Tuning an antibody against the ben and cat operon regulator

The target was the ben and cat operon transcriptional regulator of Gammaproteobacteria, or possibly one domain of it. Its site combined helices, short strands and loops, with hydrophobic side chains lying among charged ones.

Target sequence: MDIRTLRYFVEVVRQQSFTRAAEKLFVTQPTISKMLKNLEDELNCTLLIRDGRRLLLTDTGRVVFRARAGDFGRIPPAGIRA

Starting antibody Fv: VH: QVQLQESGPGLVKPSETLSLTCTVSGFSVSSYDYSWIRQPPGKGLEWIGYISRSGDTEFHSPLKSRVTISVDTSKNQFSLKLSSVTAADTAVYYCAKDRSQLAPGVYGLMEYDYWGQGTLVTVSS VL: DIQMTQSPSSLSASVGDRVTITCRASENIAFNVAWYQQKQGKAPKLLLYATDDLEDGVPSRFSGSGSGTDYTLTISSLQPEDFATYFCQHADFFSSTFGQGTKLEIK

The predicted pose of the binder on its target:
Amino acid sequence: MDIRTLRYFVEVVRQQSFTRAAEKLFVTQPTISKMLKNLEDELNCTLLIRDGRRLLLTDTGRVVFRARAGDFGRIPPAGIRA
Amino acid sequence: QVQLQESGPGLVKPSETLSLTCTVSGFSVSSYDYSWIRQPPGKGLEWIGYISRSGDTEFHSPLKSRVTISVDTSKNQFSLKLSSVTAADTAVYYCAKDRSQLAPGVYGLMEYDYWGQGTLVTVSS
Amino acid sequence: DIQMTQSPSSLSASVGDRVTITCRASENIAFNVAWYQQKQGKAPKLLLYATDDLEDGVPSRFSGSGSGTDYTLTISSLQPEDFATYFCQHADFFSSTFGQGTKLEIK
Repeated sequence: MDIRTLRYFVEVVRQQSFTRAAEKLFVTQPTISKMLKNLEDELNCTLLIRDGRRLLLTDTGRVVFRARAGDFGRIPPAGIRA
Repeated sequence: QVQLQESGPGLVKPSETLSLTCTVSGFSVSSYDYSWIRQPPGKGLEWIGYISRSGDTEFHSPLKSRVTISVDTSKNQFSLKLSSVTAADTAVYYCAKDRSQLAPGVYGLMEYDYWGQGTLVTVSS
Repeated sequence: DIQMTQSPSSLSASVGDRVTITCRASENIAFNVAWYQQKQGKAPKLLLYATDDLEDGVPSRFSGSGSGTDYTLTISSLQPEDFATYFCQHADFFSSTFGQGTKLEIK
């Protein structure tokens, strides 16, 4: 599983918007949308559903989001932050 | 006819647990997601927490350590417990239903189309 | 956490007036704003969601607009029954945040 692809998913959920997540991550919206589709294909599941201009989150999407936050919530000491 | 009705003690002593129940009428409690929201007298609305139709919860961060929300499908109810109360917890407490009717395992944004009438809980000696 | 700041905190207007209430989010919230009306002694009532989608049964004189951090509720011609307090809300998957409210009084 590509960690960059997970970061894109987490940011889409936080922003509740593909366009805003793309802006914050300095990528294009088509790039983030394609990478999310690739993640869903790799996991063989749906994480997000587009309903008009709104986003819905699946059970699996909640699980993946919470696992990402818990695993990456620790901040290394200031001299080694990435 | 769709109705939500809060019930529980109107007076709670400091350091004790505030306990409220929301009774749902006109539909199954399992059909929607719910929140508890409170309003101190003369002040604004504060979201306390949420419970999904599948039992998943989310809580307002400052309250999280003191809040439990649960559902009882056999009684068509969901409930709130807020522990270690102080005078700052004096408020009108509302239960509310999320407007979205979504498939199980799908979650939308929190927006409330039906509210109970509210019940005042006073924290006092 | 997102904070929602309403203005004005209170407002007096006459029947027939056009009324505008604003809500500012602490960061860009991508149209995820709902508006509620609360009459004295009553529970809140949903007016609008997703910035500008009107809830069923709500009169068409209520409308919403905005983008980014700034969102607006407009009442195009104030009626006597519109005397109430109005709240904006940021709707989120994991939390909910209300503005502090705007009290609308009829002159």

Numbering runs sequentially along each chain, and residues with no heavy-chain or light-chain label belong to the target. All structures and outcomes were inferred by computation, and none was measured. Each design was made from the best one so far, called the template, and compared with it.

Design 1 carried light-chain A30T/F93L. Light-chain A30 grazed Q15 and S17, while light-chain F93 rested against Q16, L55, L56 and L57. In our computational screen, the pair was predicted to weaken binding. No reliable pose emerged. Leucine may have covered the hydrophobic strand less well than a ring, though either swap could have been responsible.

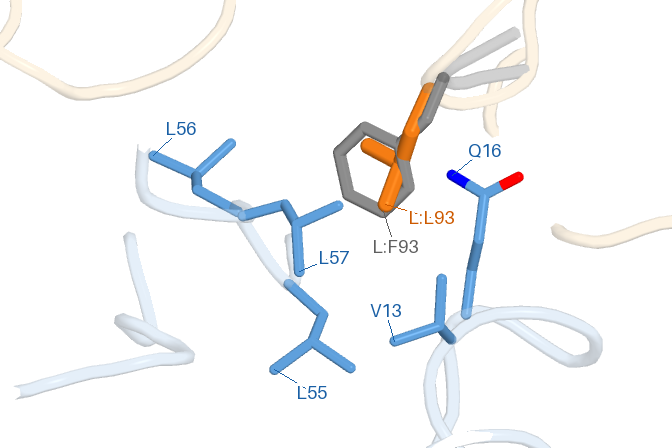
Light-chain F93L near target V13, Q16 and L55 to L57, with the old side chain gray, the new one orange and the target blue. Each close-up shows one of several predicted models, with close polar atoms joined by dashes; the text follows the consensus of the predictions, so the two can differ.

Design 2 made heavy-chain E58Y/V106F. The glutamate had formed salt bridges with R62 and R66, and the valine lay against I49 and L56. By the model's reckoning, this variant was a weaker binder than the template. Its placement was uncertain, but losing the charge that paired with the arginines was a plausible cause.

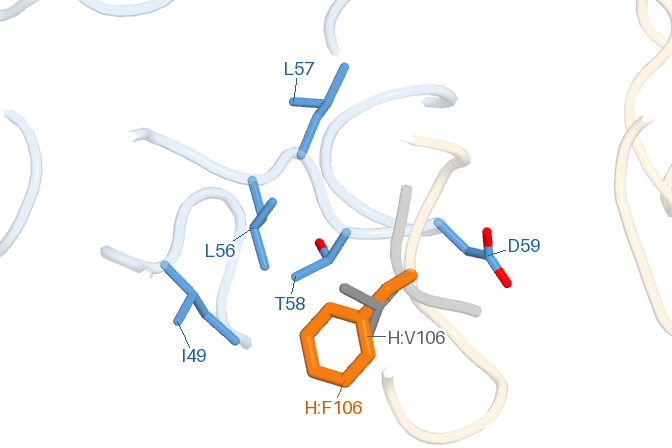
Heavy-chain V106F near target I49 and L56 to D59.

Design 3 combined heavy-chain E111P with light-chain D52Y, replacing the salt-bridge partners of R54 and R53, respectively. The predicted effect on binding was severely detrimental. No trustworthy pose was found. These neighboring arginines probably favored acidic partners, and neither replacement supplied one.

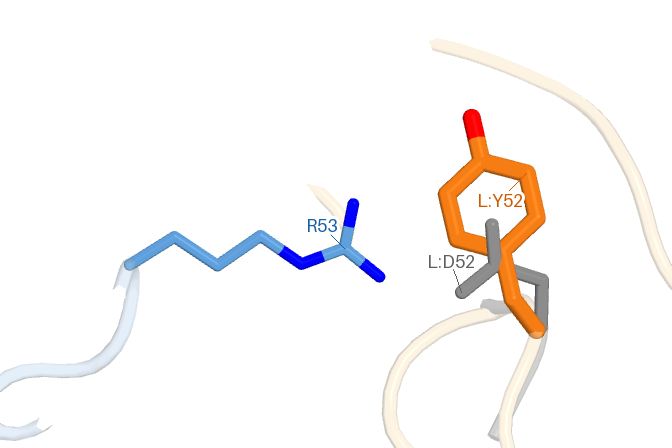
Light-chain D52Y near target R53, with the variant laid onto the earlier pose.

Design 4 joined heavy-chain V106T/Y107L to light-chain F93L. The valine touched I49 and L56, and the phenylalanine Q16 and L55 to L57. The tyrosine paired backbones with L57, lay along L57 to D59 and R62, and hydrogen-bonded to D59. Our screen predicted much weaker binding. The complex could not be placed reliably, perhaps because too much hydrophobic cover left the strand at once.

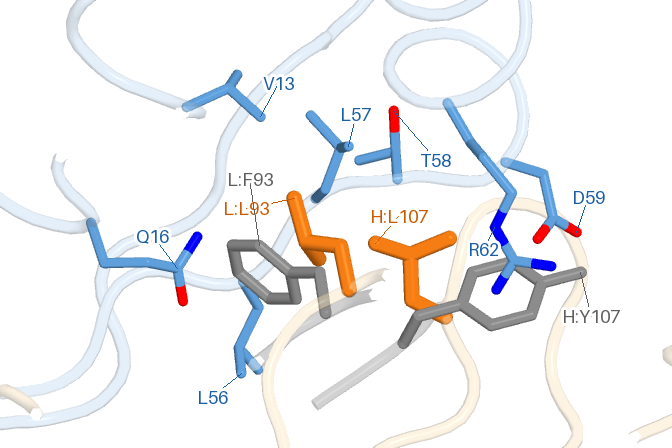
Heavy-chain Y107L and light-chain F93L near target V13, Q16, L56 to D59 and R62.

Design 5 brought together heavy-chain T57W/L109D and light-chain F94M. The threonine's backbone bonded to R66, the leucine leaned on R54, and the phenylalanine met V13, L57, R62 and F65. The model reckoned this a far weaker binder. There was no dependable pose, though flexible methionine may have filled the ring's place poorly.

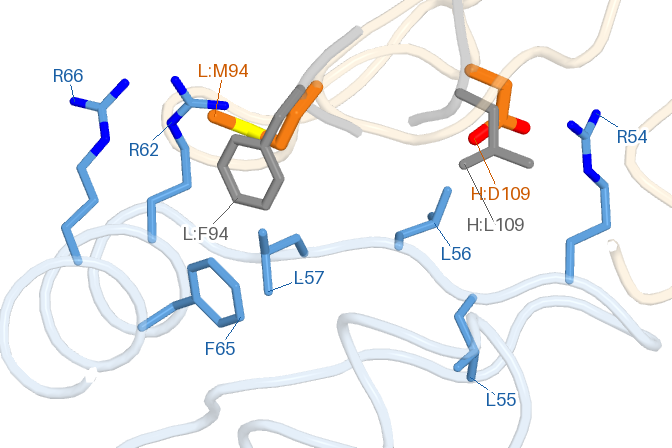
Light-chain F94M and heavy-chain L109D, laid onto the earlier pose near target R54 to L57, R62, F65 and R66.

Design 6 made heavy-chain L102F/V106E in CDR-H3, where both old residues touched L56 and the valine also reached I49. The computed effect on binding was detrimental. The pose was unresolved, but a carboxylate would likely be costly against such nonpolar partners.

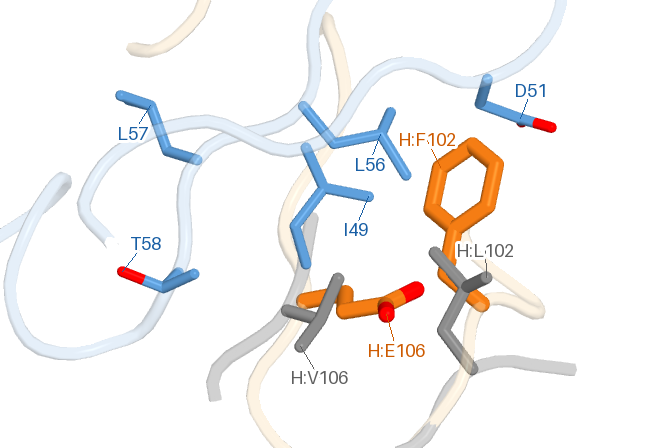
Heavy-chain V106E/L102F near target I49, D51 and L56 to T58.

Design 7 made the single swap light-chain Y49Q, at a framework position that only brushed R54. In our screen it was predicted to strengthen binding, and it became the template. The glutamine hydrogen-bonded to R54, while heavy-chain L109 lost its packing there. The new polar contact may have explained the gain in this setting.

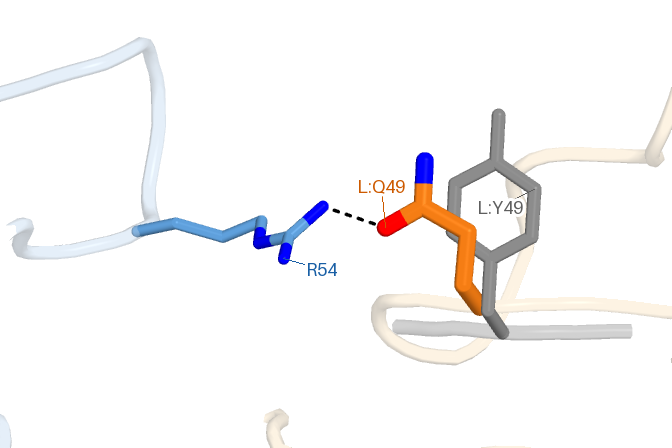
Light-chain Y49Q near target R54.

Design 8 combined heavy-chain D56E/Y107D with light-chain D92S. Heavy-chain D56 grazed R62, the tyrosine lay along L57 to D59 and R62, and light-chain D92 now had no steady partner. By the model's reckoning, the variant bound more weakly. The pose shifted, the glutamate bridged to R66 and the serine bonded to Q16. Heavy-chain D107 kept the backbone bond and bridged to R62, but sat close to D59. That repulsion, along with lost packing, may have outweighed the new bonds.

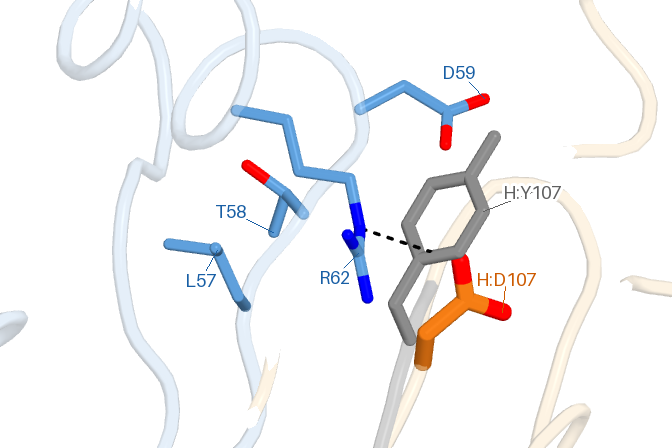
Heavy-chain Y107D near target L57 to D59 and R62.

Design 9 carried light-chain F31L/Q49R/D52S. The phenylalanine had no steady contact, the glutamine bonded to R54, and the aspartate bridged to R53. The predicted effect was about neutral, and the template stayed. The leucine settled against R20, while the other new residues found no lasting partner. The packing may have offset the losses, or those polar contacts may have been individually modest.

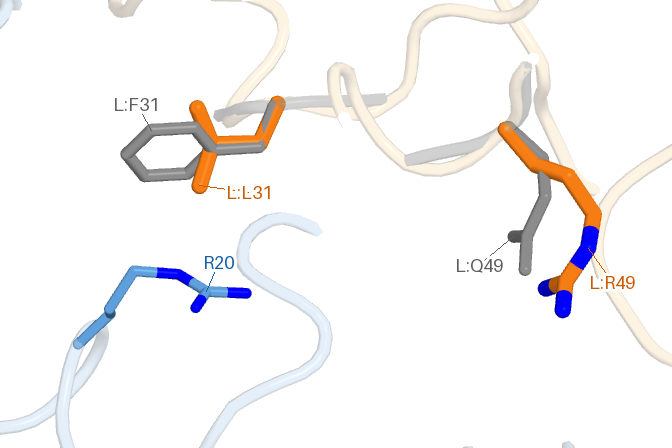
Light-chain F31L/Q49R near target R20, with the old binder laid onto the new pose.

Design 10 joined heavy-chain G108R/L109E to light-chain D92N. The glycine skimmed L56, the leucine now rested on Q16, and the aspartate had no steady contact. Our screen predicted weaker binding. The glutamate bridged to R54 and the asparagine touched Q16, but the new arginine pressed against R54, so like charges may have cancelled any benefit.

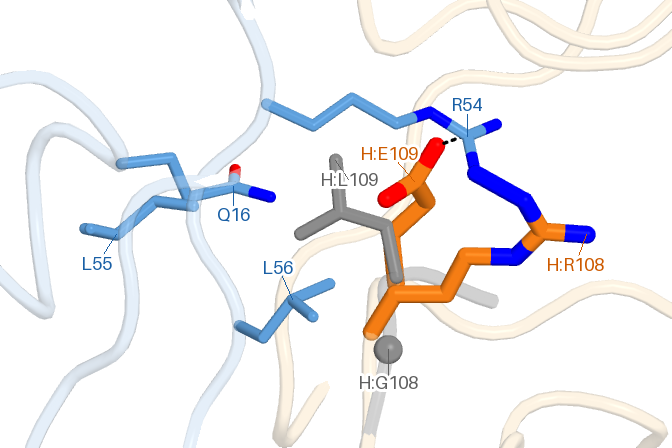
Heavy-chain L109E/G108R near target Q16 and R54 to L56.

Design 11 made heavy-chain D56I/L109P, replacing an aspartate that brushed R62 and a leucine that rested on Q16. The model reckoned it a stronger binder, and it became the template. Both new residues touched the target only lightly, so contacts did not explain the gain. Proline may have stiffened CDR-H3, and isoleucine removed a charge that had lain near D59 in the starting design.

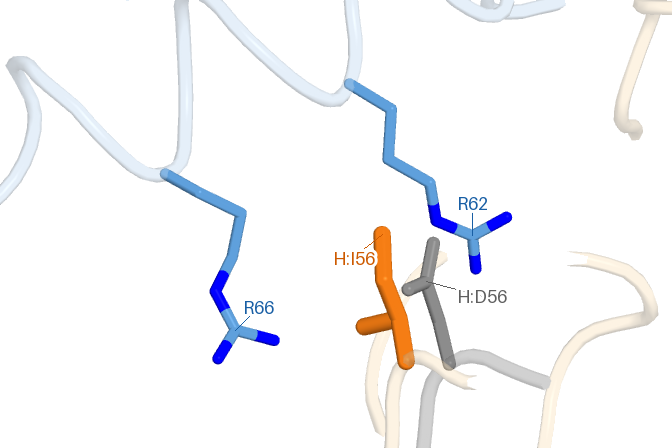
Heavy-chain D56I near target R62 and R66.

Design 12 made heavy-chain Y107R alone. The tyrosine paired backbones with L57, touched T58, D59 and R62, and hydrogen-bonded to D59. The computed effect was about neutral, leaving the template in place. Arginine kept the backbone bond but approached the like-charged R62. Meanwhile heavy-chain S54 bonded to D59, and heavy-chain I56 packed against D59 and R62. With neighbors apparently compensating, the ring seemed dispensable.

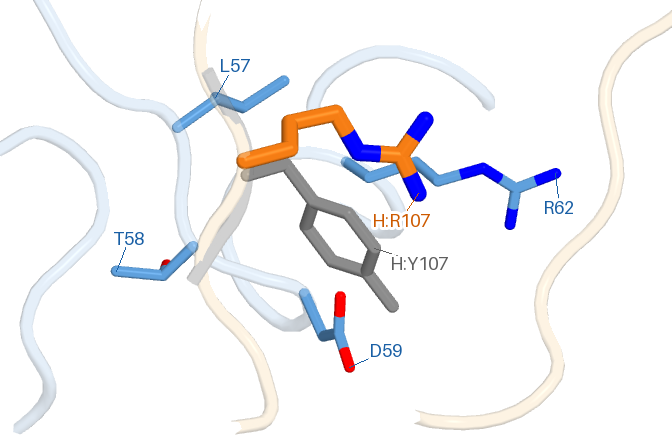
Heavy-chain Y107R near target L57 to D59 and R62.

Design 13 made light-chain N32K, where the asparagine lay against Q16. In our screen, the swap was predicted to weaken binding. Lysine still touched Q16, and heavy-chain K64 came close to R66. Added positive charge probably suited this arginine-rich surface poorly.

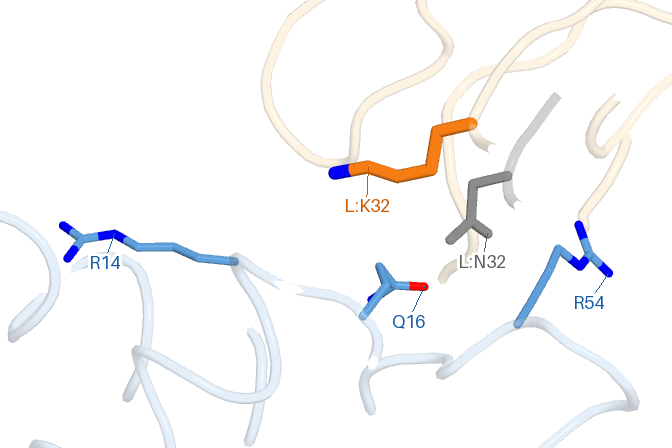
Light-chain N32K near target R14, Q16 and R54.

Design 14 combined heavy-chain A103P/Y107I with light-chain N32H. The alanine had no steady partner, the tyrosine lay along L57 to D59 and R62, and the asparagine touched Q16. By the model's reckoning this was a stronger binder, and it became the template. Isoleucine kept the backbone bond and packed against L57, while histidine bonded to the Q16 backbone and touched R54. The proline made no lasting contact. A branched side chain suited to a strand and a largely uncharged polar ring could both have helped.

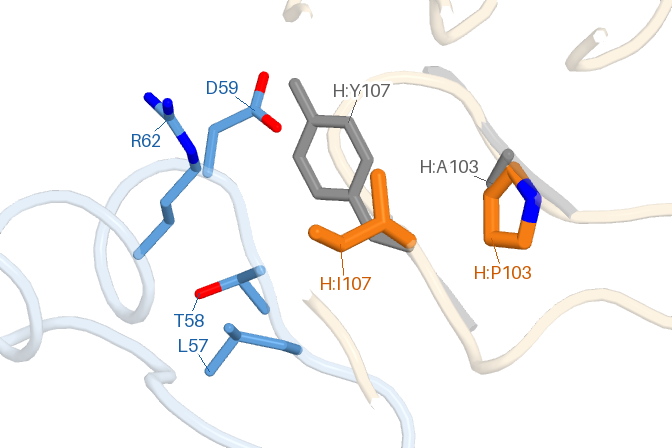
Heavy-chain Y107I/A103P near target L57 to D59 and R62.

Design 15 joined heavy-chain S100L/G105H to light-chain F94L. The serine bonded to R54, the glycine paired backbones with D59, and the phenylalanine met V13, L57, F65 and R66. The predicted effect was strongly detrimental. The pose shifted, and although histidine added a bond to D59, heavy-chain L100 merely leaned on R54. Light-chain L94 no longer packed against V13 or L57, and heavy-chain I107 also lost its packing on L57. The hydrophobic center seemed to have loosened.

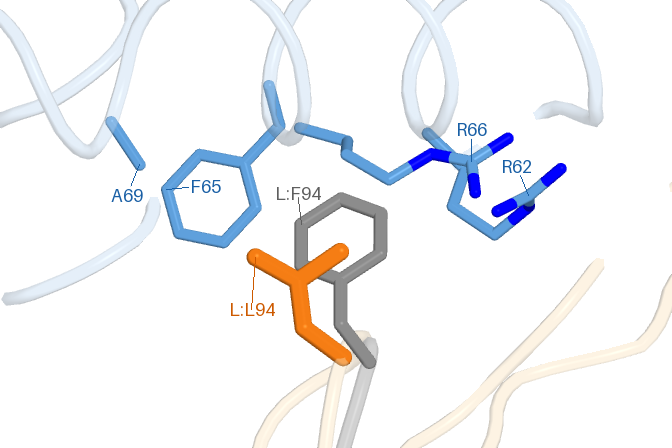
Light-chain F94L near target R62, F65, R66 and A69, with the old binder laid onto the new pose.

Design 16 combined heavy-chain R53Q with light-chain T51A/A91P. Only the alanine had a steady contact, a backbone bond to Q16. Our screen predicted stronger binding, and this became the template. Proline kept that bond, the other new residues stayed unengaged, and light-chain E27 gained a salt bridge to K24. The benefit was probably indirect, perhaps from a stiffer CDR-L3 or less positive charge.

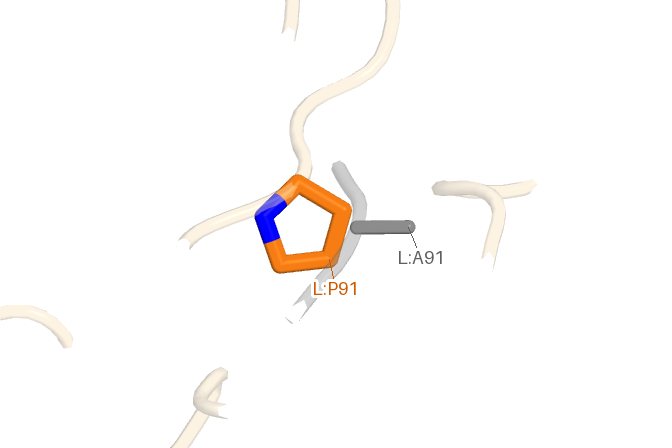
Light-chain A91P, with no target residue close enough to draw.

Design 17 carried heavy-chain S54Y/V106Y and light-chain F94I. The serine bonded to D59, the valine skimmed I49 and L57 to D59, and the phenylalanine met V13, L57, F65 and R66. The model reckoned it a much weaker binder. No credible pose emerged. The tyrosines may have crowded the interface, and isoleucine may have underfilled the ring's place.

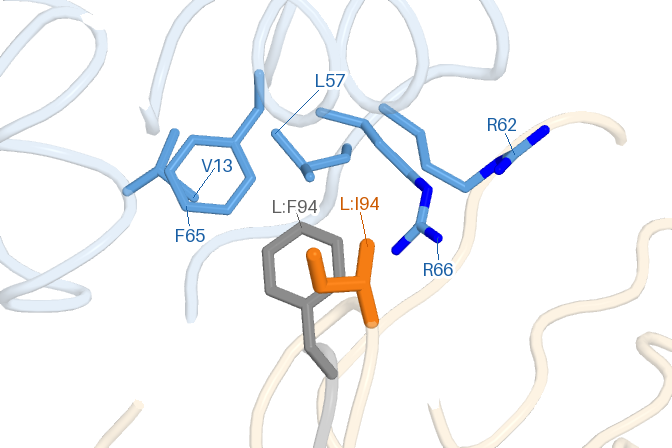
Light-chain F94I near target V13, L57, R62, F65 and R66.

Design 18 made light-chain A30G/Q49Y. The alanine brushed S17 and R20, and the glutamine by now had no steady contact. The computed effect was favorable, and the design became the template. Glycine only grazed R20 and the restored tyrosine stayed unengaged, but light-chain F31 packed against R54 and light-chain D53 bridged to R53. Light-chain H32 lost its bond to the Q16 backbone. Glycine may have let CDR-L1 resettle, and the earlier advantage of glutamine apparently depended on its surroundings.

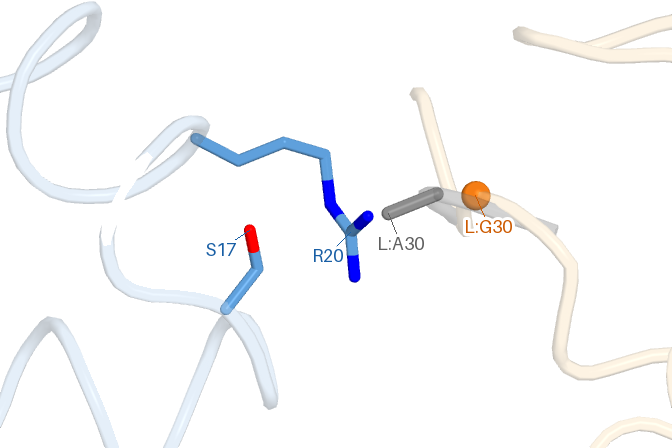
Light-chain A30G near target S17 and R20.

Design 18 was the best overall, predicted to bind far better than the start and with a confidently modelled interface. It retained heavy-chain R53Q/D56I/A103P/Y107I/L109P and light-chain A30G/N32H/T51A/A91P.

Final sequence: VH: QVQLQESGPGLVKPSETLSLTCTVSGFSVSSYDYSWIRQPPGKGLEWIGYISQSGITEFHSPLKSRVTISVDTSKNQFSLKLSSVTAADTAVYYCAKDRSQLPPGVIGPMEYDYWGQGTLVTVSS VL: DIQMTQSPSSLSASVGDRVTITCRASENIGFHVAWYQQKQGKAPKLLLYAADDLEDGVPSRFSGSGSGTDYTLTISSLQPEDFATYFCQHPDFFSSTFGQGTKLEIK

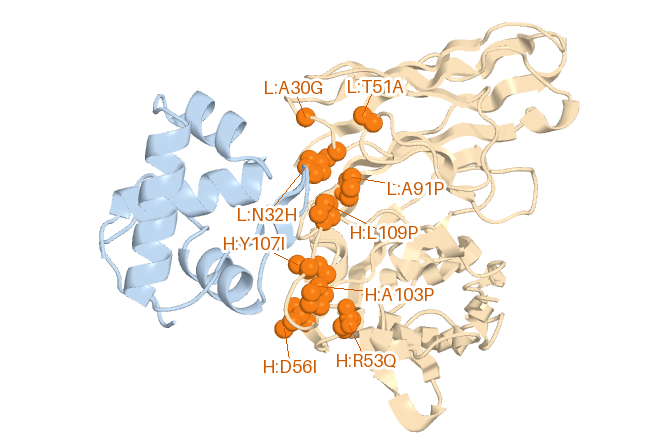
The final complex, with the target pale blue, the binder pale orange and side chains changed from the start as orange spheres.

The predictions favored phenylalanines at light-chain 93 and 94, covering V13, L55 to L57 and F65. Beside them, heavy-chain G105 and I107 paired backbones with D59 and L57, and aliphatic heavy-chain L102 and V106 covered L56. Around this center, the favored design placed acids against basic residues: heavy-chain E58 with R62 and R66, light-chain D52 and D53 with R53, and light-chain E27 with K24. Small polar heavy-chain S54 and S100 served D59 and R54, light-chain H32 lay against Q16, and prolines were accepted in the CDR3 loops.

The predictions argued against lysine at light-chain 32 and, less certainly because the swaps came in groups, against losing either central phenylalanine, placing a bulky or polar residue at heavy-chain 106, or setting an acid beside D59 or an arginine against R54.